User: How can a small helical binder cover exposed nonpolar side chains while also suiting the charged groups around them? That is the problem at this site on the EcoEI R protein C-terminal domain-containing protein from Gammaproteobacteria.

Target: MRPVRTRRRVLESLAKTKALLDVRADSRLQHHALSEAVLHQIDATFVALVRQVGDAHGFKPENIQSLEDLVDQLRNRQLVSLEAQKLERLANDPMSWWNTYKAHAAQILCPAEVIDSLDVNRIPLTDTSGLDQLKTERYASWVGELSTLVADLQAQFDES

Starting minibinder: SELARIAEEMLEQLRDLVMIFARDPGNKASRRNKPLALVQFQELMDALDAYRKGKPGAKKILKALDKALKPFIKRMKKEAKKAEKRIAINEANN

Modelled complex:
Amino acid sequence: MRPVRTRRRVLESLAKTKALLDVRADSRLQHHALSEAVLHQIDATFVALVRQVGDAHGFKPENIQSLEDLVDQLRNRQLVSLEAQKLERLANDPMSWWNTYKAHAAQILCPAEVIDSLDVNRIPLTDTSGLDQLKTERYASWVGELSTLVADLQAQFDES
Amino acid sequence: SELARIAEEMLEQLRDLVMIFARDPGNKASRRNKPLALVQFQELMDALDAYRKGKPGAKKILKALDKALKPFIKRMKKEAKKAEKRIAINEANN
Repeated sequence: MRPVRTRRRVLESLAKTKALLDVRADSRLQHHALSEAVLHQIDATFVALVRQVGDAHGFKPENIQSLEDLVDQLRNRQLVSLEAQKLERLANDPMSWWNTYKAHAAQILCPAEVIDSLDVNRIPLTDTSGLDQLKTERYASWVGELSTLVADLQAQFDES
Repeated sequence: SELARIAEEMLEQLRDLVMIFARDPGNKASRRNKPLALVQFQELMDALDAYRKGKPGAKKILKALDKALKPFIKRMKKEAKKAEKRIAINEANN
């Protein structure tokens, strides 16, 4: 598969992620559904980016499901990827935007098995509009970080 | 303000907890507790930022977080002491 198609997939996935941030919710249930869709799209865009890195080294995208898969395949072939190393540094920093995103997404998507019964997640507020606004800004911040990461790696691929 | 000072102190405590649990990845409780502490760190940081910007409702949210986070942090510090003991044992065995 040519690198152009994996590059296109990354850019399309990022654009869809940004488009979801602009959708206005008509109800709290719709707001939650759109919020979860953004969380899924951030992960899908990251996986697409990981697959593009692998594609640059001749690995089939369908054989790469995670950064760990990519790192394992690079190691097996004794290949060095500066792009994969950048992604690893991000993933290994406990306080990175990527790890804050992953912790939040896990809480939302798998609450019974990862995050359960936290009193702070049940804070009784009479005005929830402020809390919803804080979450929207957080998601936009993560999409901005993702966009910067994509732009940095795309520029690096264009130079090689 | 006193509310902001308390929030900053709790942010430092939550950051320390995340870093301790990150050093204990072989333990199931530490693997579970790291993201829990990290989520609360982010929520508190966002709420403090909104409060400092004078956003409507931000003071009420920050007060609610302060109240809820005290028992959470106390509980996490107990777990972090267990994690620190495991880390020390593991380092002594290497």

Reply: All the structures and outcomes here come from computer modelling, so they are plausible but untested by experiment. The binder's first helix lies against target Pro94 and Met95. Its second helix covers target Met95 and Ala103 and reaches Ile115, Leu118 and Val120, while its third meets Val120 and Ile123. Binder Asp46 and Lys55 form salt bridges with target Arg138 and Glu137, respectively. Each mutant is compared with the parent, meaning the best design so far.

User: What does F41E do in the second helix, where binder Phe41 rests on target Met95?

Reply: It ranks worse. Glu41 still touches Met95, but a carboxylate is costly to shield from water and is probably a poor neighbour for that nonpolar side chain.

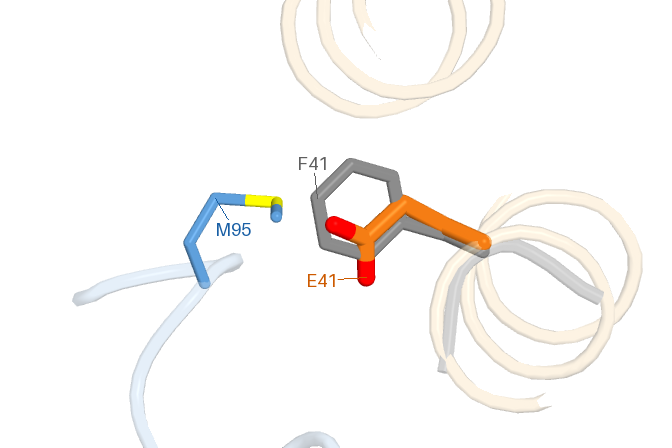
F41E is shown beside target Met95, with the old side chain gray, the new one orange and target residues blue. In every panel, a dashed line is a polar contact in that particular model; some don't hold up in repeat predictions, and the text doesn't count them.

User: And I61T? Binder Ile61, in the third helix, only grazes target Leu125 and Leu131.

Reply: The ranking is about the same, so the parent stays. Thr61 has no lasting contact with the target, which suggests that those glancing contacts contribute little in this parent.

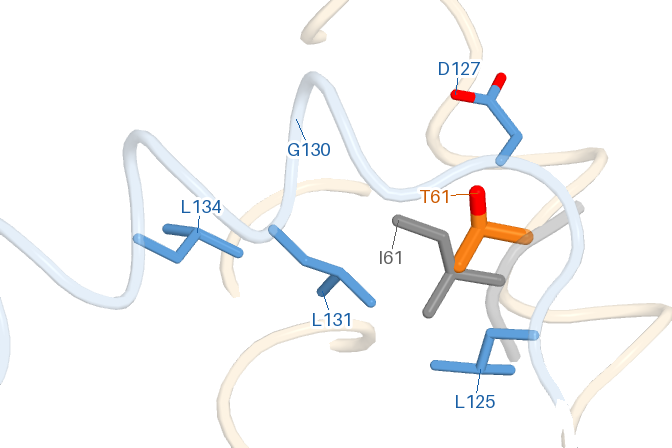
I61T is shown with target Leu125, Asp127, Gly130, Leu131 and Leu134.

User: Binder Met19 in the first helix lies against target Pro94. What happens with M19A?

Reply: This mutant ranks far worse. Ala19 makes no consistent contact, and the binder shifts. A methyl group seems too short to cover the proline ring from here.

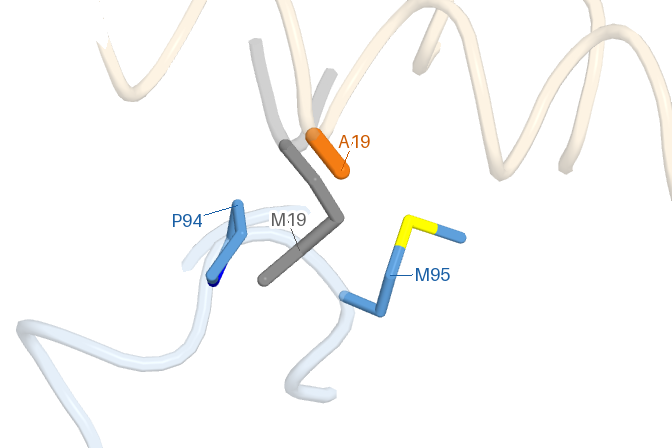
M19A appears with target Pro94 and Met95.

User: One turn along, binder Ala22 also touches target Pro94. How does A22M fare?

Reply: It ranks far worse than the parent. Met22 still meets Pro94, so the contacts alone do not explain the drop. The longer side chain may be hard to fit where the helix comes close to the target.

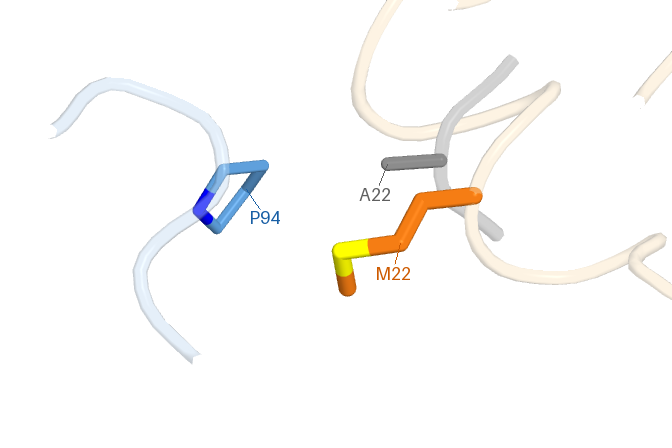
A22M is drawn next to target Pro94.

User: What about R15V? Binder Arg15, also in the first helix, leans on target Met95.

Reply: The result is a far worse ranking. The binder adopts a different placement, with Val15 against target Leu20 and Gln41. Arginine's long side chain may help hold the helix over Met95, a job that a short, branched residue would struggle to do.

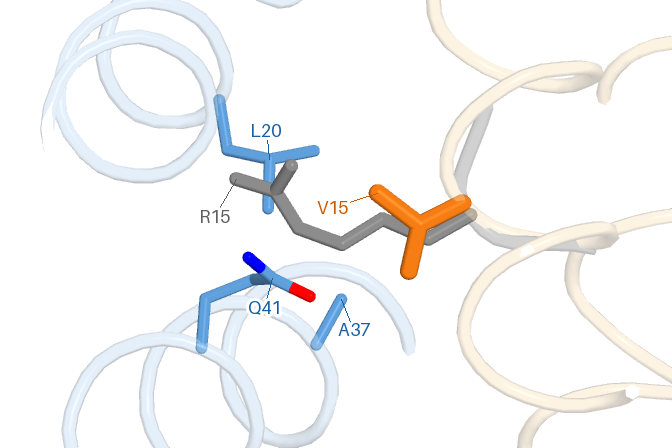
R15V is shown with target Leu20, Ala37 and Gln41, with the old binder laid onto the new pose.

User: Binder Gln42 in the second helix sits against target Arg138. What comes of Q42W?

Reply: That ranks worse. Trp42 lies against target Thr100 and hydrogen bonds to it, while binder Leu38 loses target Ala103. The bulky ring probably disturbs the neighbouring fit by more than the hydrogen bond repays.

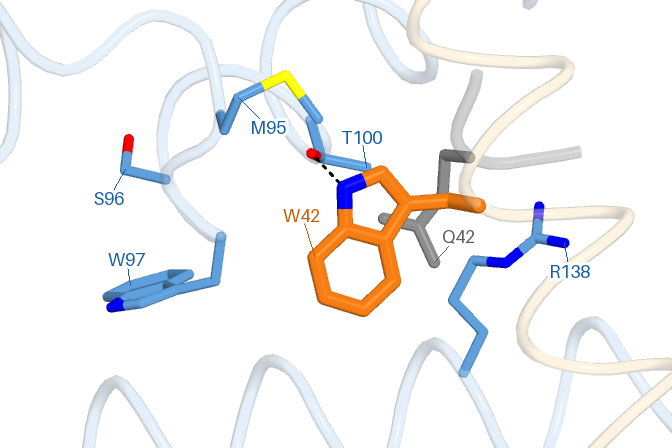
Q42W appears among target Met95, Ser96, Trp97, Thr100 and Arg138.

User: And A37V? Binder Ala37 is in the same helix but has no regular contact with the target.

Reply: It ranks about level with the parent and is not kept. The binder shifts, but Val37 finds no partner either, so the added nonpolar surface apparently goes unused.

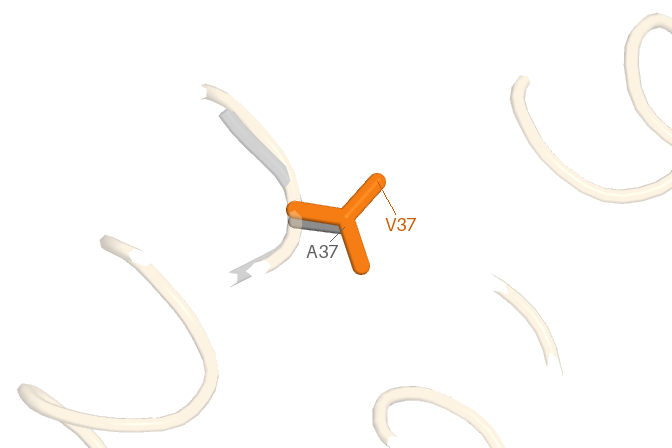
A37V is shown with no target residue near enough to draw.

User: Back at binder Met19, which touches target Pro94, what does M19Y do?

Reply: The ranking hardly moves, and Met19 stays. Tyr19 reaches both target Pro94 and Met95, and binder Val18 gains contact with Pro94. Taken with M19A, this suggests that the position needs a sizeable side chain, either flexible or aromatic.

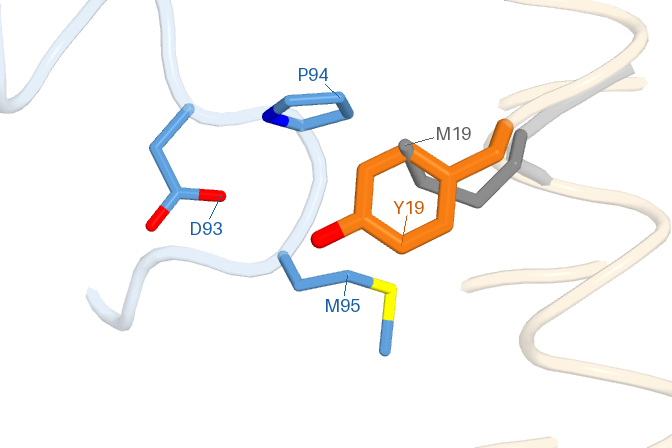
M19Y is drawn with target Asp93, Pro94 and Met95.

User: How about R15S, where binder Arg15 lies along target Met95?

Reply: It ranks far worse. Ser15 only brushes Met95, and the binder shifts, gaining a salt bridge from its Arg32 to target Glu113. Both a polar and a nonpolar short residue do badly, so arginine's reach probably matters, though its charge could too.

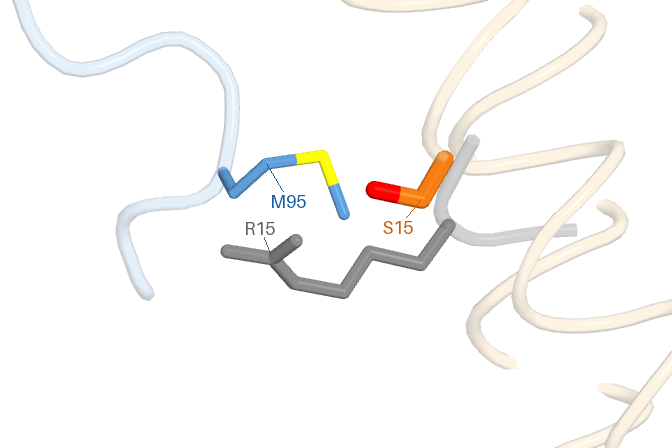
R15S is shown beside target Met95.

User: Binder Leu36 in the second helix contacts target Ile115 and Leu118. What follows from L36P?

Reply: A far worse ranking follows. The binder cannot be placed reliably, so its new contacts are unknown. Proline lacks the backbone NH used in helical hydrogen bonding, and it may distort the helix as well as remove leucine's nonpolar contacts.

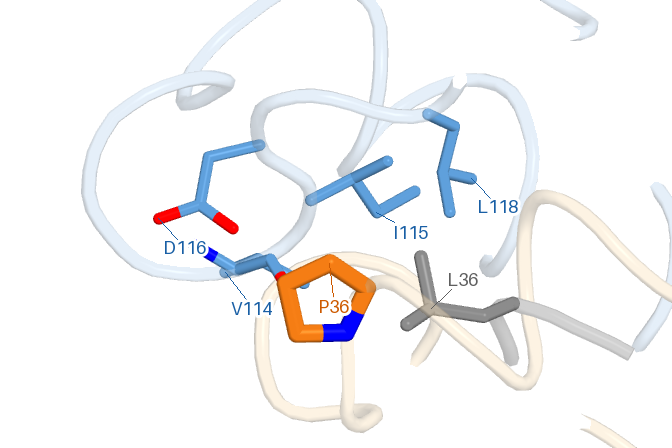
L36P is laid onto the earlier design's pose, beside target Val114, Ile115, Asp116 and Leu118.

User: What does A22G do at binder Ala22, whose methyl group faces target Pro94?

Reply: This one ranks far worse. Gly22 has no stable contact, and the binder moves, again pairing its Arg32 with target Glu113. Glycine removes the methyl and tends to loosen helices. With methionine also disfavored, alanine looks like a close match for the space.

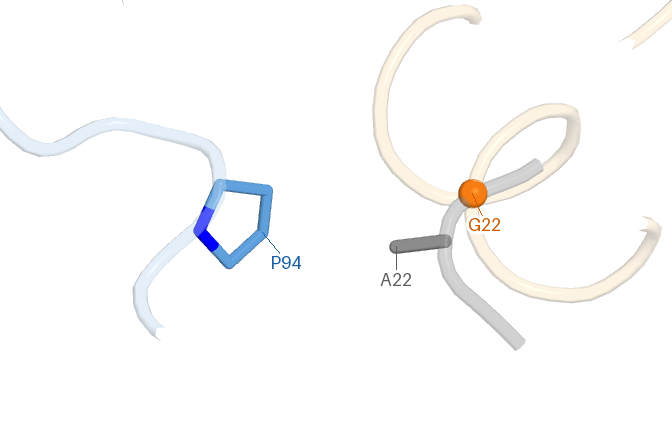
A22G appears next to target Pro94.

User: And L38V? Binder Leu38 in the second helix touches target Met95, Asn99, Thr100 and Ala103.

Reply: The mutant ranks worse. Val38 keeps Thr100 and Ala103 but loses Met95 and Asn99. Leucine's extra length probably lets it span the gap between the target's loop and helix.

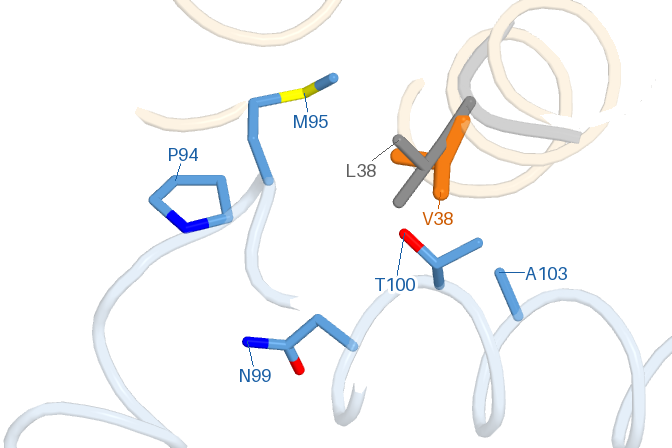
L38V is shown among target Pro94, Met95, Asn99, Thr100 and Ala103.

User: Binder Ala68 in the third helix rests on target Val120 and Ile123. What about A68K?

Reply: It ranks better and becomes the parent. Lys68 only skims target Asn121 and Pro124, but binder Leu36 gains target Val114, and binder Phe72 gains target Asn121. The benefit may come from this stretch of the target settling differently against the binder, since the lysine's own contacts explain little.

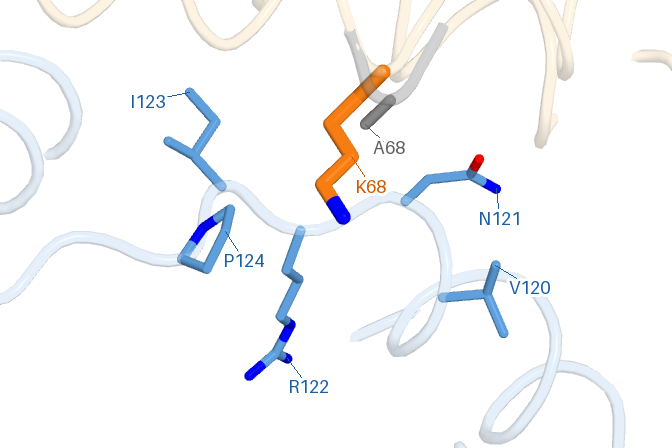
A68K is drawn with target Val120, Asn121, Arg122, Ile123 and Pro124.

User: How does P35F fare? Binder Pro35 in the second helix sits against target Ala103.

Reply: Against the new parent it ranks far worse. Phe35 keeps Ala103 and adds target Ala106, while binder Gln42 gains target Thr100. Those contacts do not account for the loss, though the large ring may be awkward so near the target's helix.

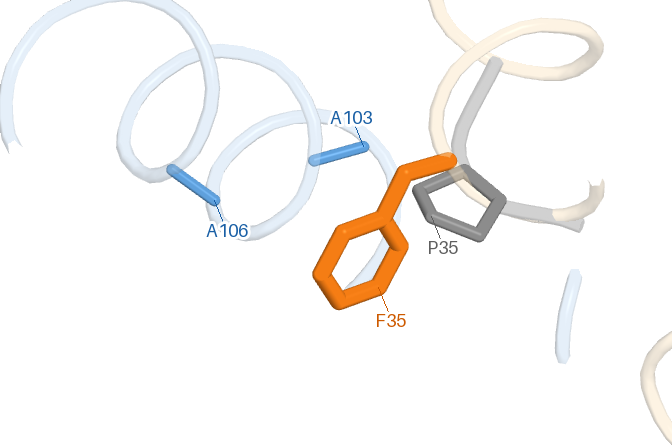
P35F appears beside target Ala103 and Ala106.

User: In this parent, binder Ile61 lies against target Gly130, Leu131 and Leu134. What does I61A do?

Reply: It ranks worse. Ala61 has no persistent contact, and binder Phe72 loses target Asn121, although binder Gln42 gains target Thr100. Ile61 is more engaged here than it was for I61T, which may explain the cost. Both the parent and the replacement differ, however, so the cause is uncertain.

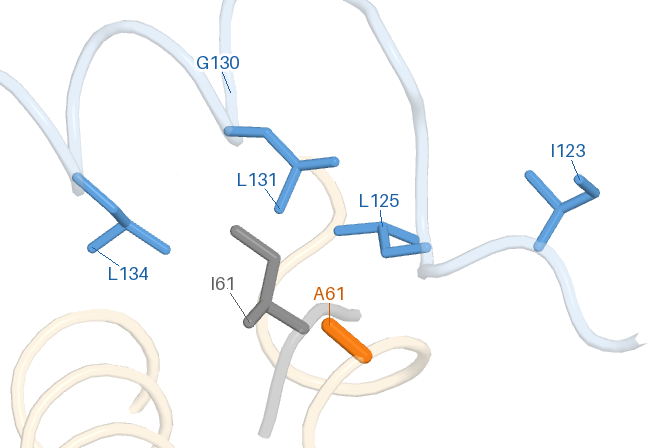
I61A is shown with target Ile123, Leu125, Gly130, Leu131 and Leu134.

User: What happens with F41R, where binder Phe41 still meets target Met95?

Reply: This ranks better and is carried forward with A68K. Arg41 stays on Met95 as the binder shifts. Binder Met19 gains target Met95 and binder Gln42 gains target Thr100, while the contacts from Leu36 to target Val114 and from Phe72 to target Asn121 disappear. Arginine can plausibly lay its hydrocarbon stem on the methionine and leave its charge in water. Glutamate, which ranks worse here, is shorter and oppositely charged.

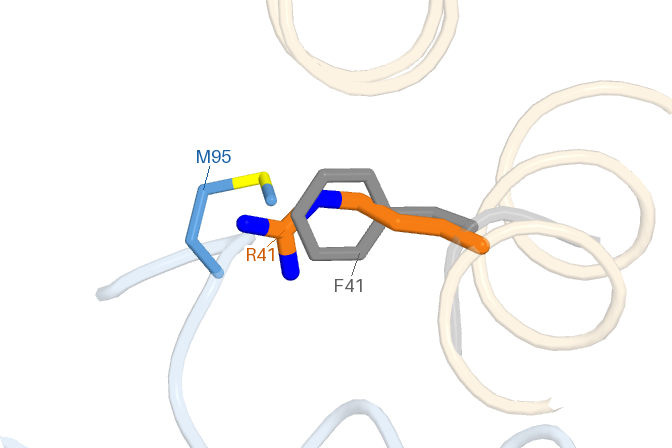
F41R is drawn beside target Met95.

User: Binder Gly57 lies in a loop with no lasting target contact. What about G57D?

Reply: The ranking is essentially unchanged, and the parent keeps glycine. Asp57 just brushes target Asp127, perhaps too loosely for the like charges to matter.

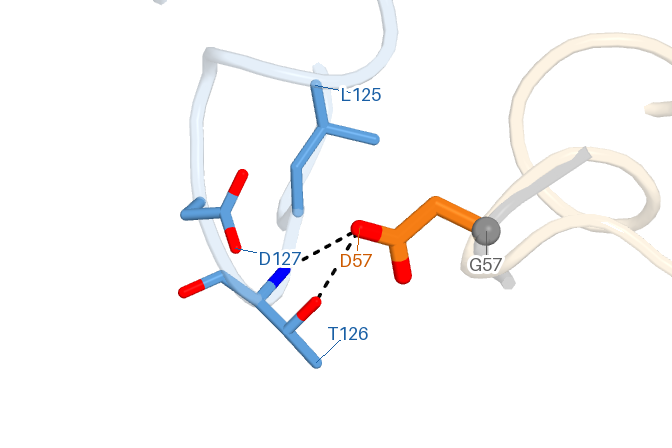
G57D is shown with target Leu125, Thr126 and Asp127, with the old binder laid onto the new pose.

User: And P35N, where binder Pro35 touches target Ala103?

Reply: It ranks about the same, so proline stays. Asn35 keeps the Ala103 contact. Set beside P35F, this suggests that modest size matters more here than the proline ring itself.

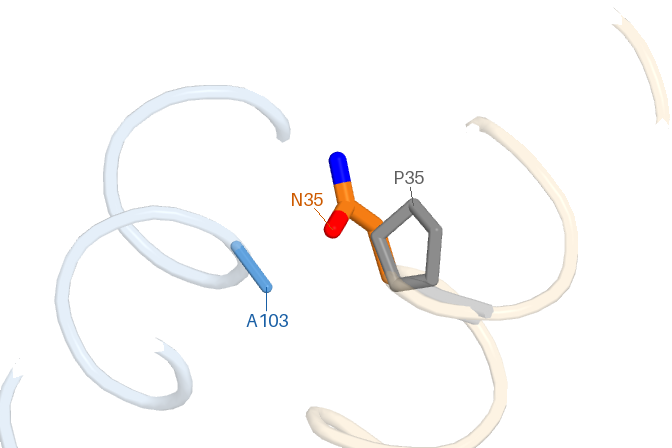
P35N appears next to target Ala103.

User: Which design comes out best overall?

Reply: The F41R/A68K design does. It ranks better than the start, and its interface is predicted with confidence.

Final sequence: SELARIAEEMLEQLRDLVMIFARDPGNKASRRNKPLALVQRQELMDALDAYRKGKPGAKKILKALDKKLKPFIKRMKKEAKKAEKRIAINEANN

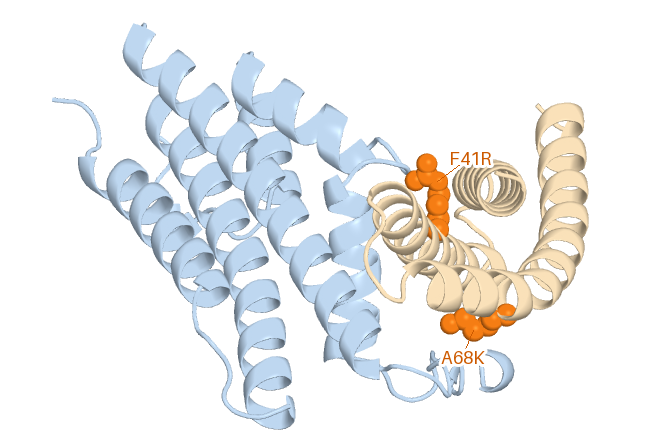
The whole final complex is shown with the target pale blue, the binder pale orange and the F41R/A68K side chains as orange spheres.

User: So what does this target want from a binder?

Reply: The predictions favor close cover of target Pro94 and Met95. On the binder's first helix, that means a long arginine at 15, a sizeable methionine or tyrosine at 19 and alanine at 22, with Val18 alongside. On the second helix, they favor a compact residue at 35 against target Ala103, leucine over valine at 38, glutamine over tryptophan at 42, and arginine at 41 over phenylalanine or glutamate. On the third, they favor Ile61 against target Leu131 and Leu134, and Lys68, which in the final model rests on target Arg122.

Polar contacts complete the modelled interface. Binder Asp46, Lys55 and Arg75 form salt bridges with target Arg138, Glu137 and Asp116, respectively, and binder Arg32 hydrogen bonds to the backbone of target Glu113. No mutant changes those residues, so their importance is unknown.

The predictions disfavor short side chains at binder positions 15, 19 and 38, alanine at an engaged 61, bulk at 22, 35 and 42, glycine at 22, proline at 36 and glutamate at 41. Extra contacts alone do not ensure a better ranking, and side chains that fit the available space appear to matter more.